Interviewer: The surface this nanobody covers is a patch of helix, loop and strand on an excisionase family DNA-binding protein from Turicibacter sanguinis.

The target sequence is: MAKVQVEIKDKKLLTVAEVSALLNISDPTIRKIIKAGDLPILRIGKNILIYAYEVDEFCKRMTHKQLDFETATWSDIDYSQIGA

The starting nanobody is: DVQLVESGGGLVQAGGSLRLSCAASGFTFSRNVMYWGRQAPGKGREWVSGIRAYPGTAAYASSVKGRFTISRDNAKNTLYLQMNNLKPEDTALYYCAKEERGYALTTSLSDLDYWGQGTQVTVSS

Modelled complex:
Amino acid sequence: MAKVQVEIKDKKLLTVAEVSALLNISDPTIRKIIKAGDLPILRIGKNILIYAYEVDEFCKRMTHKQLDFETATWSDIDYSQIGA
Amino acid sequence: DVQLVESGGGLVQAGGSLRLSCAASGFTFSRNVMYWGRQAPGKGREWVSGIRAYPGTAAYASSVKGRFTISRDNAKNTLYLQMNNLKPEDTALYYCAKEERGYALTTSLSDLDYWGQGTQVTVSS
Repeated sequence: MAKVQVEIKDKKLLTVAEVSALLNISDPTIRKIIKAGDLPILRIGKNILIYAYEVDEFCKRMTHKQLDFETATWSDIDYSQIGA
Repeated sequence: DVQLVESGGGLVQAGGSLRLSCAASGFTFSRNVMYWGRQAPGKGREWVSGIRAYPGTAAYASSVKGRFTISRDNAKNTLYLQMNNLKPEDTALYYCAKEERGYALTTSLSDLDYWGQGTQVTVSS
């Protein structure tokens, strides 16, 4: 009897590793973003889970933004500096 | 209905201090990132400071860092800006603001959907 398998694109709740894979952002960086409060999570026991909707909203809101890790703020990208 | 009402502005000598307040209603204050912006005469709006709902960390524009302190009292639905060592270039109409929905500290003014009417701060030289 085959295990029930769900494609990542169809999952409702994602692990940090799955979000890392989907967004091409390292696991430690995702964890920093979560610790800063910039990506909402839920917990079941010790497990950190991210609602797939919130991953999409994060991508939409942060498009055209850059993260400054020192200040933990998101600012508009200065496109005139891209390619320098 | 989101309402943001600033107070505490006035005329102050350079080197002086003021404390601004922003009374908030119509939304869950304790869950919202809150901001201060300002607009000097003849200039566009400038991002001044922001404070997260969680974990409550704050950020500042370089022009005010070390002189201004943003804080919040979630029990009173009130945002504060303590302004010390004021300079003539701090003269502006000061606004509190928020995004419709957001968790991250943004420095982009175009992300801020709601603005108060503002309180005038005038710093004489």

How should we read the comparisons?

Designer: Everything said here about structures and binding comes from computed predictions, not measurements. Each variant is compared with the working design, the best one so far. Residues are numbered sequentially along each chain, not by an antibody scheme.

Interviewer: What does T to R at position 57, in the binder's CDR2, do?

Designer: It is predicted to destabilize the complex. The threonine has no steady contact with the target, and the arginine variant cannot be placed reliably, so contacts don't explain the loss. T57 stays.

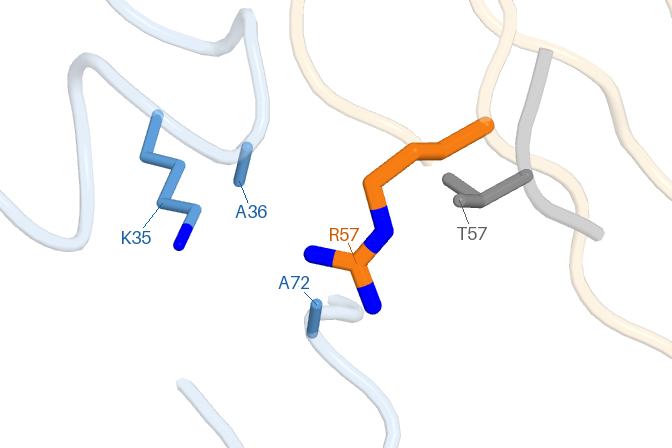
T to R at position 57, with the old side chain gray, the new one orange, and target residues K35, A36 and A72 blue. These views use one predicted model apiece and draw its polar contacts as dashes; the description keeps to bonds found in a majority of the models.

Interviewer: And A to N at position 104, in CDR3?

Designer: The modelled interaction gets weaker. Alanine's methyl group nestles against the target's D38, M62 and W74. With asparagine the binding arrangement is uncertain, but a larger side chain may simply lack room there.

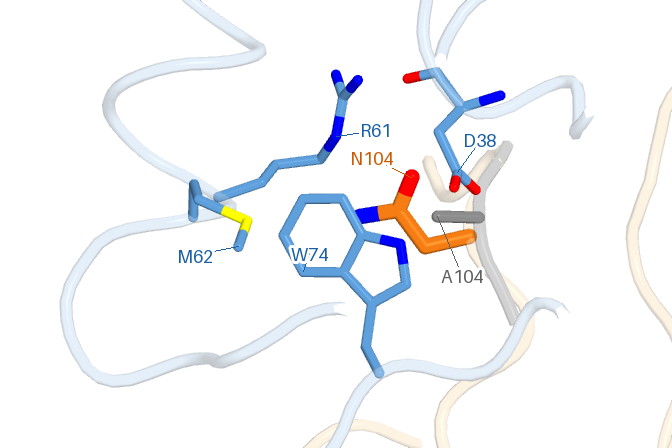
A to N at position 104, with target residues D38, R61, M62 and W74.

Interviewer: What about its neighbour, Y to R at position 103?

Designer: That variant is predicted to bind more weakly. Tyrosine lies against D38 and P40 in a target loop. Arginine might seem a natural partner for the aspartate, yet no dependable arrangement emerges. The ring's flat packing surface may matter more than a complementary charge.

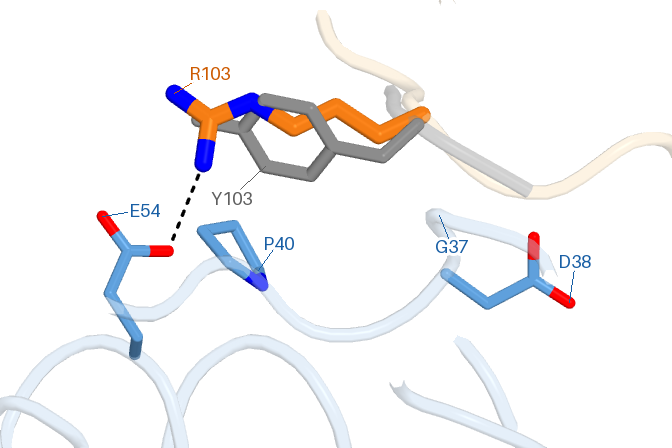
Y to R at position 103, with target residues G37, D38, P40 and E54.

Interviewer: How does Y to M at position 103 fare?

Designer: The modelled interaction weakens here too, and the binder's placement is unclear. Methionine is hydrophobic but flexible, and probably cannot reproduce the rigid ring's fit against the target's D38 and P40. The working design keeps Y103.

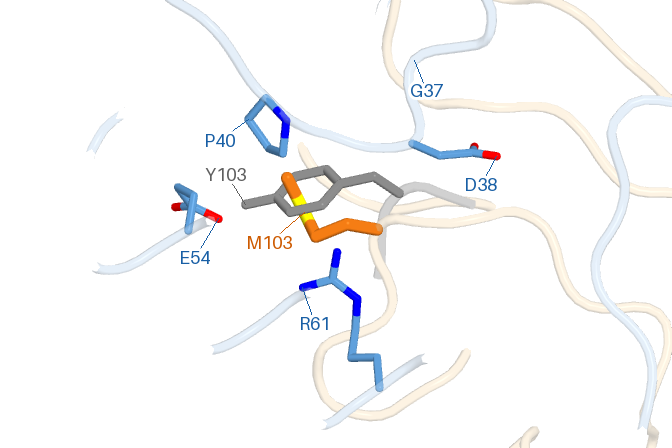
Y to M at position 103, with target residues including D38, P40 and R61.

Interviewer: What happens with A to K at position 104?

Designer: It is predicted to destabilize the complex greatly. Alanine touches the target's D38, so lysine could in principle find an opposite charge nearby, but there is no trustworthy structure showing that pair. Its long chain plausibly overfills the space beside the target's M62 and W74.

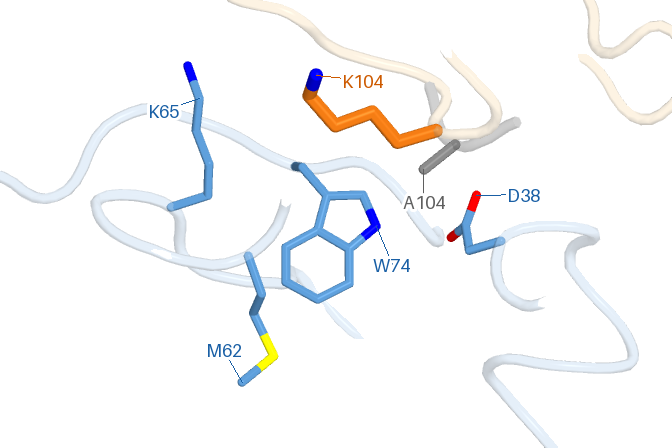
A to K at position 104, with target residues D38, M62, K65 and W74.

Interviewer: Back in CDR2, what about R to A at position 52?

Designer: Binding is predicted to be much weaker. The arginine forms a salt bridge with the target's D38, and both rests against A36 and A72 and hydrogen-bonds to their backbones. Alanine has neither the reach nor the charge for this, which likely explains why the variant finds no clear placement.

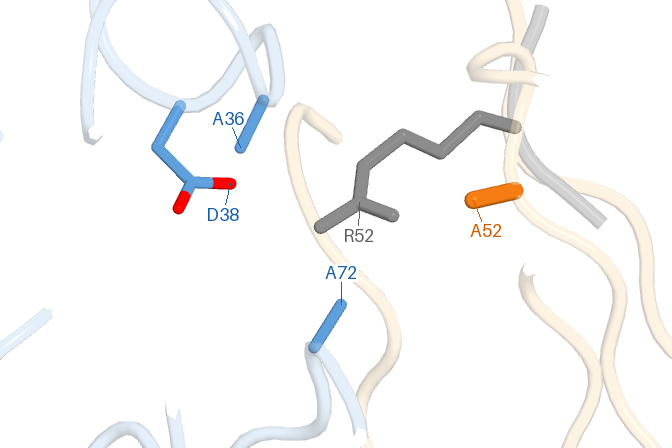
R to A at position 52, with target residues A36, D38 and A72.

Interviewer: And G to Q at position 102, in CDR3?

Designer: The modelled interaction gets weaker. Glycine only grazes the target's R61, and the glutamine variant's arrangement is uncertain, so contacts say little. Glycine permits backbone angles that other residues resist, and the loop may need that freedom.

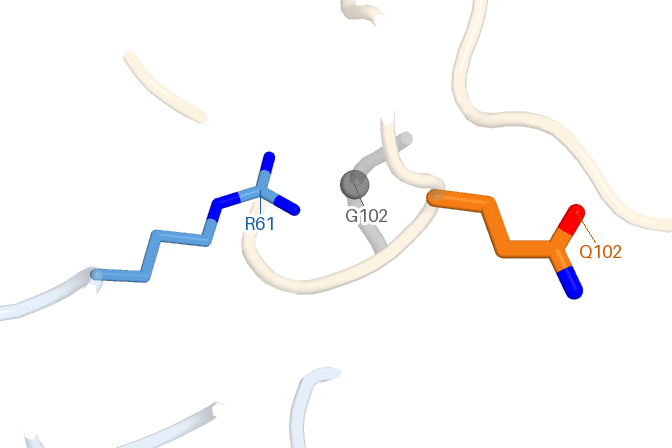
G to Q at position 102, with target residue R61.

Interviewer: What does P to T at position 55, in CDR2, do?

Designer: It is predicted to stabilize the complex greatly. Proline rests against the target's A36. Threonine keeps that contact and adds a hydrogen bond to the A36 backbone. Proline has no hydrogen to donate to such a bond, so this is a plausible source of the gain. T55 enters the working design.

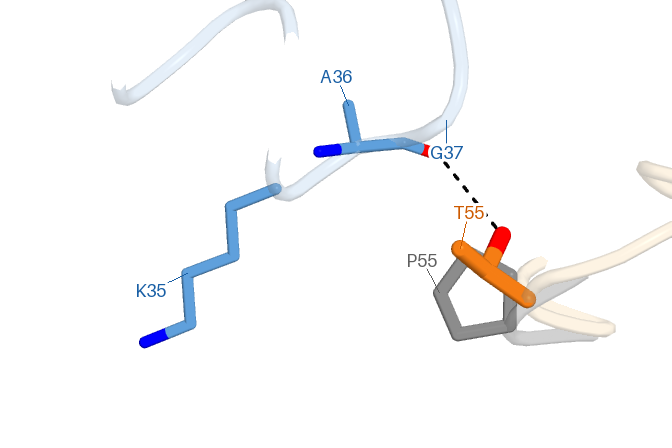
P to T at position 55, with target residues K35, A36 and G37.

Interviewer: How about T to R at position 107, in CDR3?

Designer: Predicted binding is essentially unchanged. Both residues lie against the target's T73 and make a backbone-to-backbone hydrogen bond with W74. Arginine adds a hydrogen bond to T73, whose benefit may be offset by the cost of ordering a long side chain. The working design keeps T107.

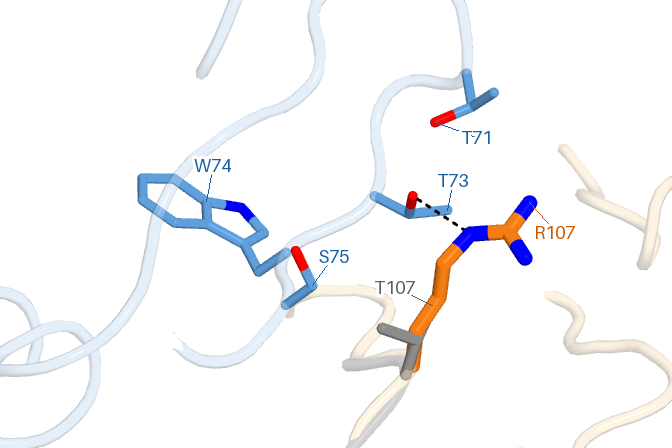
T to R at position 107, with target residues T71, T73, W74 and S75.

Interviewer: In the same loop, what about L to F at position 105?

Designer: The modelled interaction gets much weaker. Leucine sits against the target's T73 while its backbone hydrogen-bonds to that of W74. The phenylalanine variant has no reliable placement; perhaps its broad ring cannot fit while the backbones stay paired.

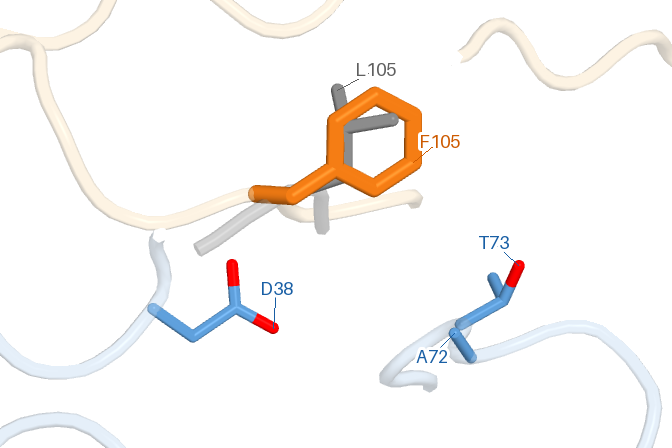
L to F at position 105, with target residues D38, A72 and T73.

Interviewer: And A to R at position 104?

Designer: This variant is predicted to bind far more weakly. Alanine's close fit against the target's D38, M62 and W74 gives way to an ill-defined complex. As with lysine, positive charge apparently cannot make up for bulk.

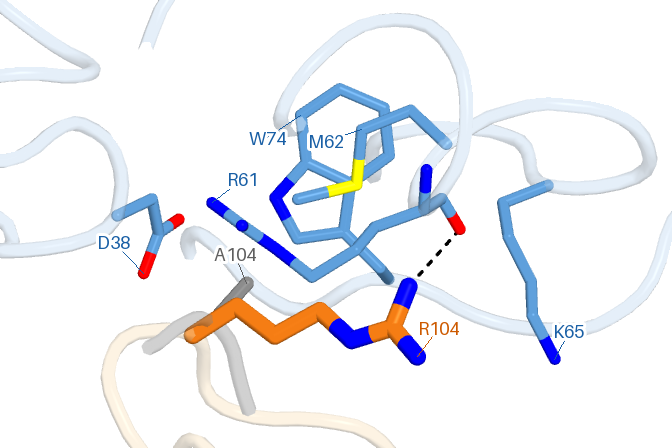
A to R at position 104, with target residues including D38, M62 and W74.

Interviewer: What comes of T to M at position 55?

Designer: The replacement is predicted to destabilize the complex sharply. Threonine touches the target's A36 and hydrogen-bonds to its backbone, whereas methionine is longer and has no hydroxyl. Losing that bond is a reasonable explanation, though the new geometry is too uncertain to confirm it.

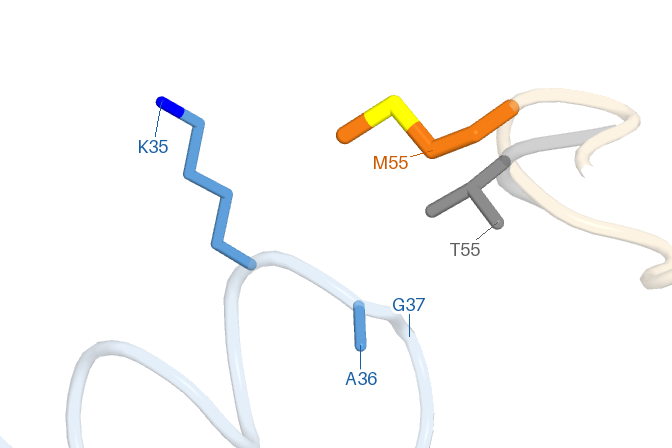
T to M at position 55, with target residues K35, A36 and G37.

Interviewer: What about L to D at position 105?

Designer: Predicted binding is much weaker, with no well-defined arrangement. Aspartate puts a short, charged group where leucine offers a nonpolar surface to the target's T73. Stripping water from that charge would be costly, and could also unsettle the backbone pairing with W74.

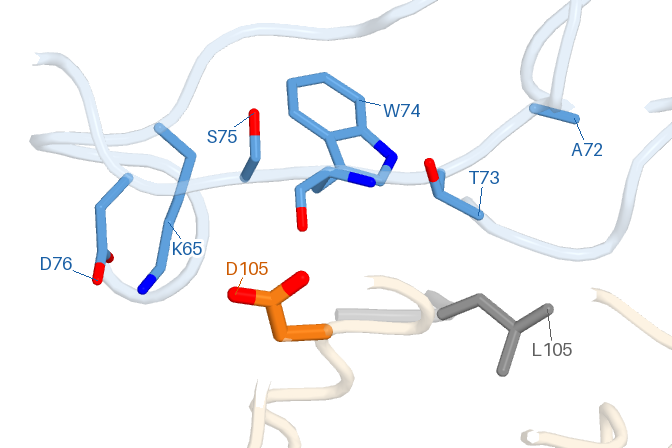
L to D at position 105, overlaid on the working design's pose, with target residues including T73, W74 and D76.

Interviewer: How does R to V at position 52 compare?

Designer: The modelled interaction gets far weaker, and the binder's position is in doubt. Valine offers more nonpolar surface than alanine, but cannot replace arginine's salt bridge to the target's D38 or its hydrogen bonds to the A36 and A72 backbones. Both replacements suggest that these polar links matter.

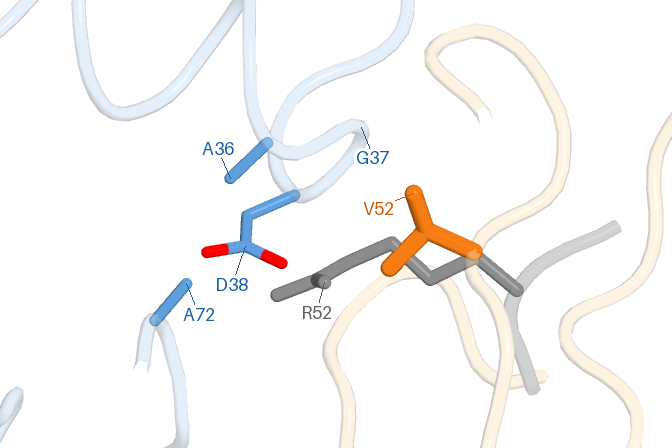
R to V at position 52, with target residues A36, G37, D38 and A72.

Interviewer: And A to L at position 104?

Designer: It is predicted to destabilize the complex severely. Leucine might suit the target's hydrophobic M62 and W74, which alanine touches, yet it yields no convincing fit. Polar, charged and nonpolar replacements all lose here, pointing to size as the shared problem.

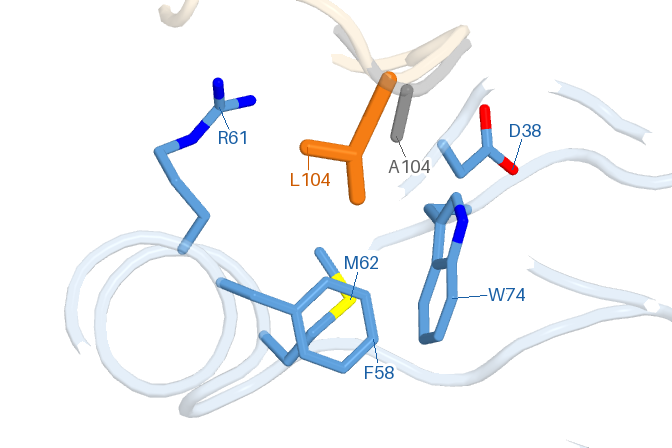
A to L at position 104, with target residues including F58, M62 and W74.

Interviewer: What does T to M at position 106, in CDR3, do?

Designer: The variant is predicted to bind much more weakly. Threonine only brushes the target's K65 and W74, while methionine presses against both and reaches M62. Those added contacts don't explain the loss, and they show that more contact need not mean a better design. T106 stays.

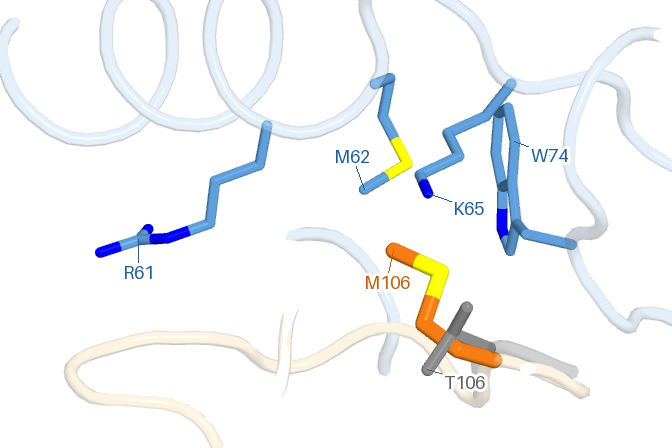
T to M at position 106, with target residues R61, M62, K65 and W74.

Interviewer: What about L to I at position 105?

Designer: This one is predicted to bind more tightly. Isoleucine preserves the contact with the target's T73 and the backbone bond to W74, and the binder's Y103 now also leans on the target's R61. Isoleucine matches leucine in size and nonpolar character but branches closer to the backbone, which may favor an extended shape beside the target strand. I105 is carried forward.

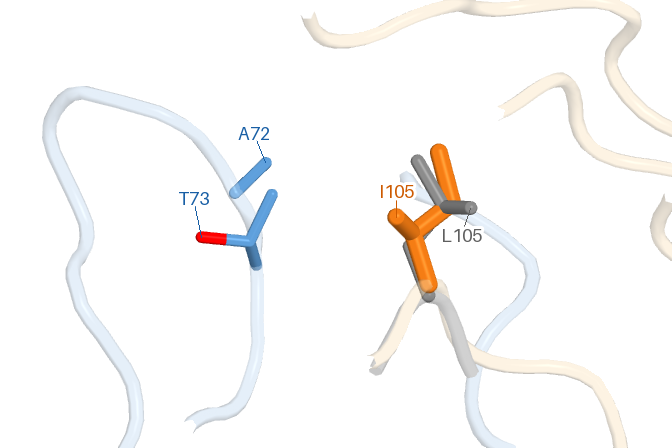
L to I at position 105, with target residues A72 and T73.

Interviewer: And R to G at position 101, in CDR3?

Designer: The modelled interaction stays about the same. In the starting design this arginine forms a salt bridge with the target's E54, close to the like charge of R61, but in the working design it merely skims Y53, E57 and R61. Glycine makes no steady contact, and apparently little is lost. R101 stays.

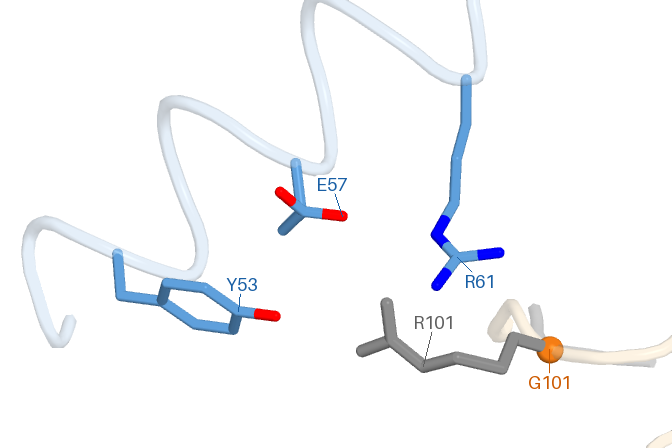
R to G at position 101, with target residues Y53, E57 and R61.

Interviewer: Which design comes out best overall?

Designer: The one combining P to T at position 55 with L to I at position 105. It is predicted to bind much more tightly than the starting nanobody, and its interface is modelled with confidence.

Its sequence is: DVQLVESGGGLVQAGGSLRLSCAASGFTFSRNVMYWGRQAPGKGREWVSGIRAYTGTAAYASSVKGRFTISRDNAKNTLYLQMNNLKPEDTALYYCAKEERGYAITTSLSDLDYWGQGTQVTVSS

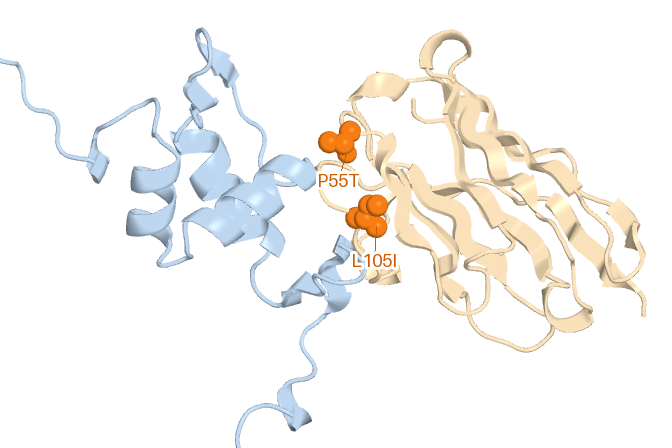
The whole final complex, with the target pale blue, the binder pale orange, and the changed side chains T55 and I105 as orange spheres.

Interviewer: So what does this target want from a binder?

Designer: In CDR2, the predictions favor arginine at 52, reaching the target's D38 and the backbones of A36 and A72, and a small hydrogen-bonding residue, threonine, at 55 beside A36.

In CDR3, they favor glycine at 102, a tyrosine ring at 103 against the target's D38, P40 and R61, and a side chain as small as alanine at 104. Positions 105 and 107 pair through their backbones with the target's W74. Position 105 does best with the branched, nonpolar isoleucine, while 107 accepts threonine or arginine. The binder's S108 hydrogen-bonds to the target's D76, and its D111 forms a salt bridge with the target's K65, though no variant tests either.

The predictions argue against enlarging 102 or 104, shortening 52, removing the ring at 103, putting an aromatic or acidic residue at 105, or placing methionine at 55 or 106. Added positive charge brings no predicted gain wherever it is tried. What they favor is modest change that preserves the close fit and serves the target's backbone hydrogen bonds.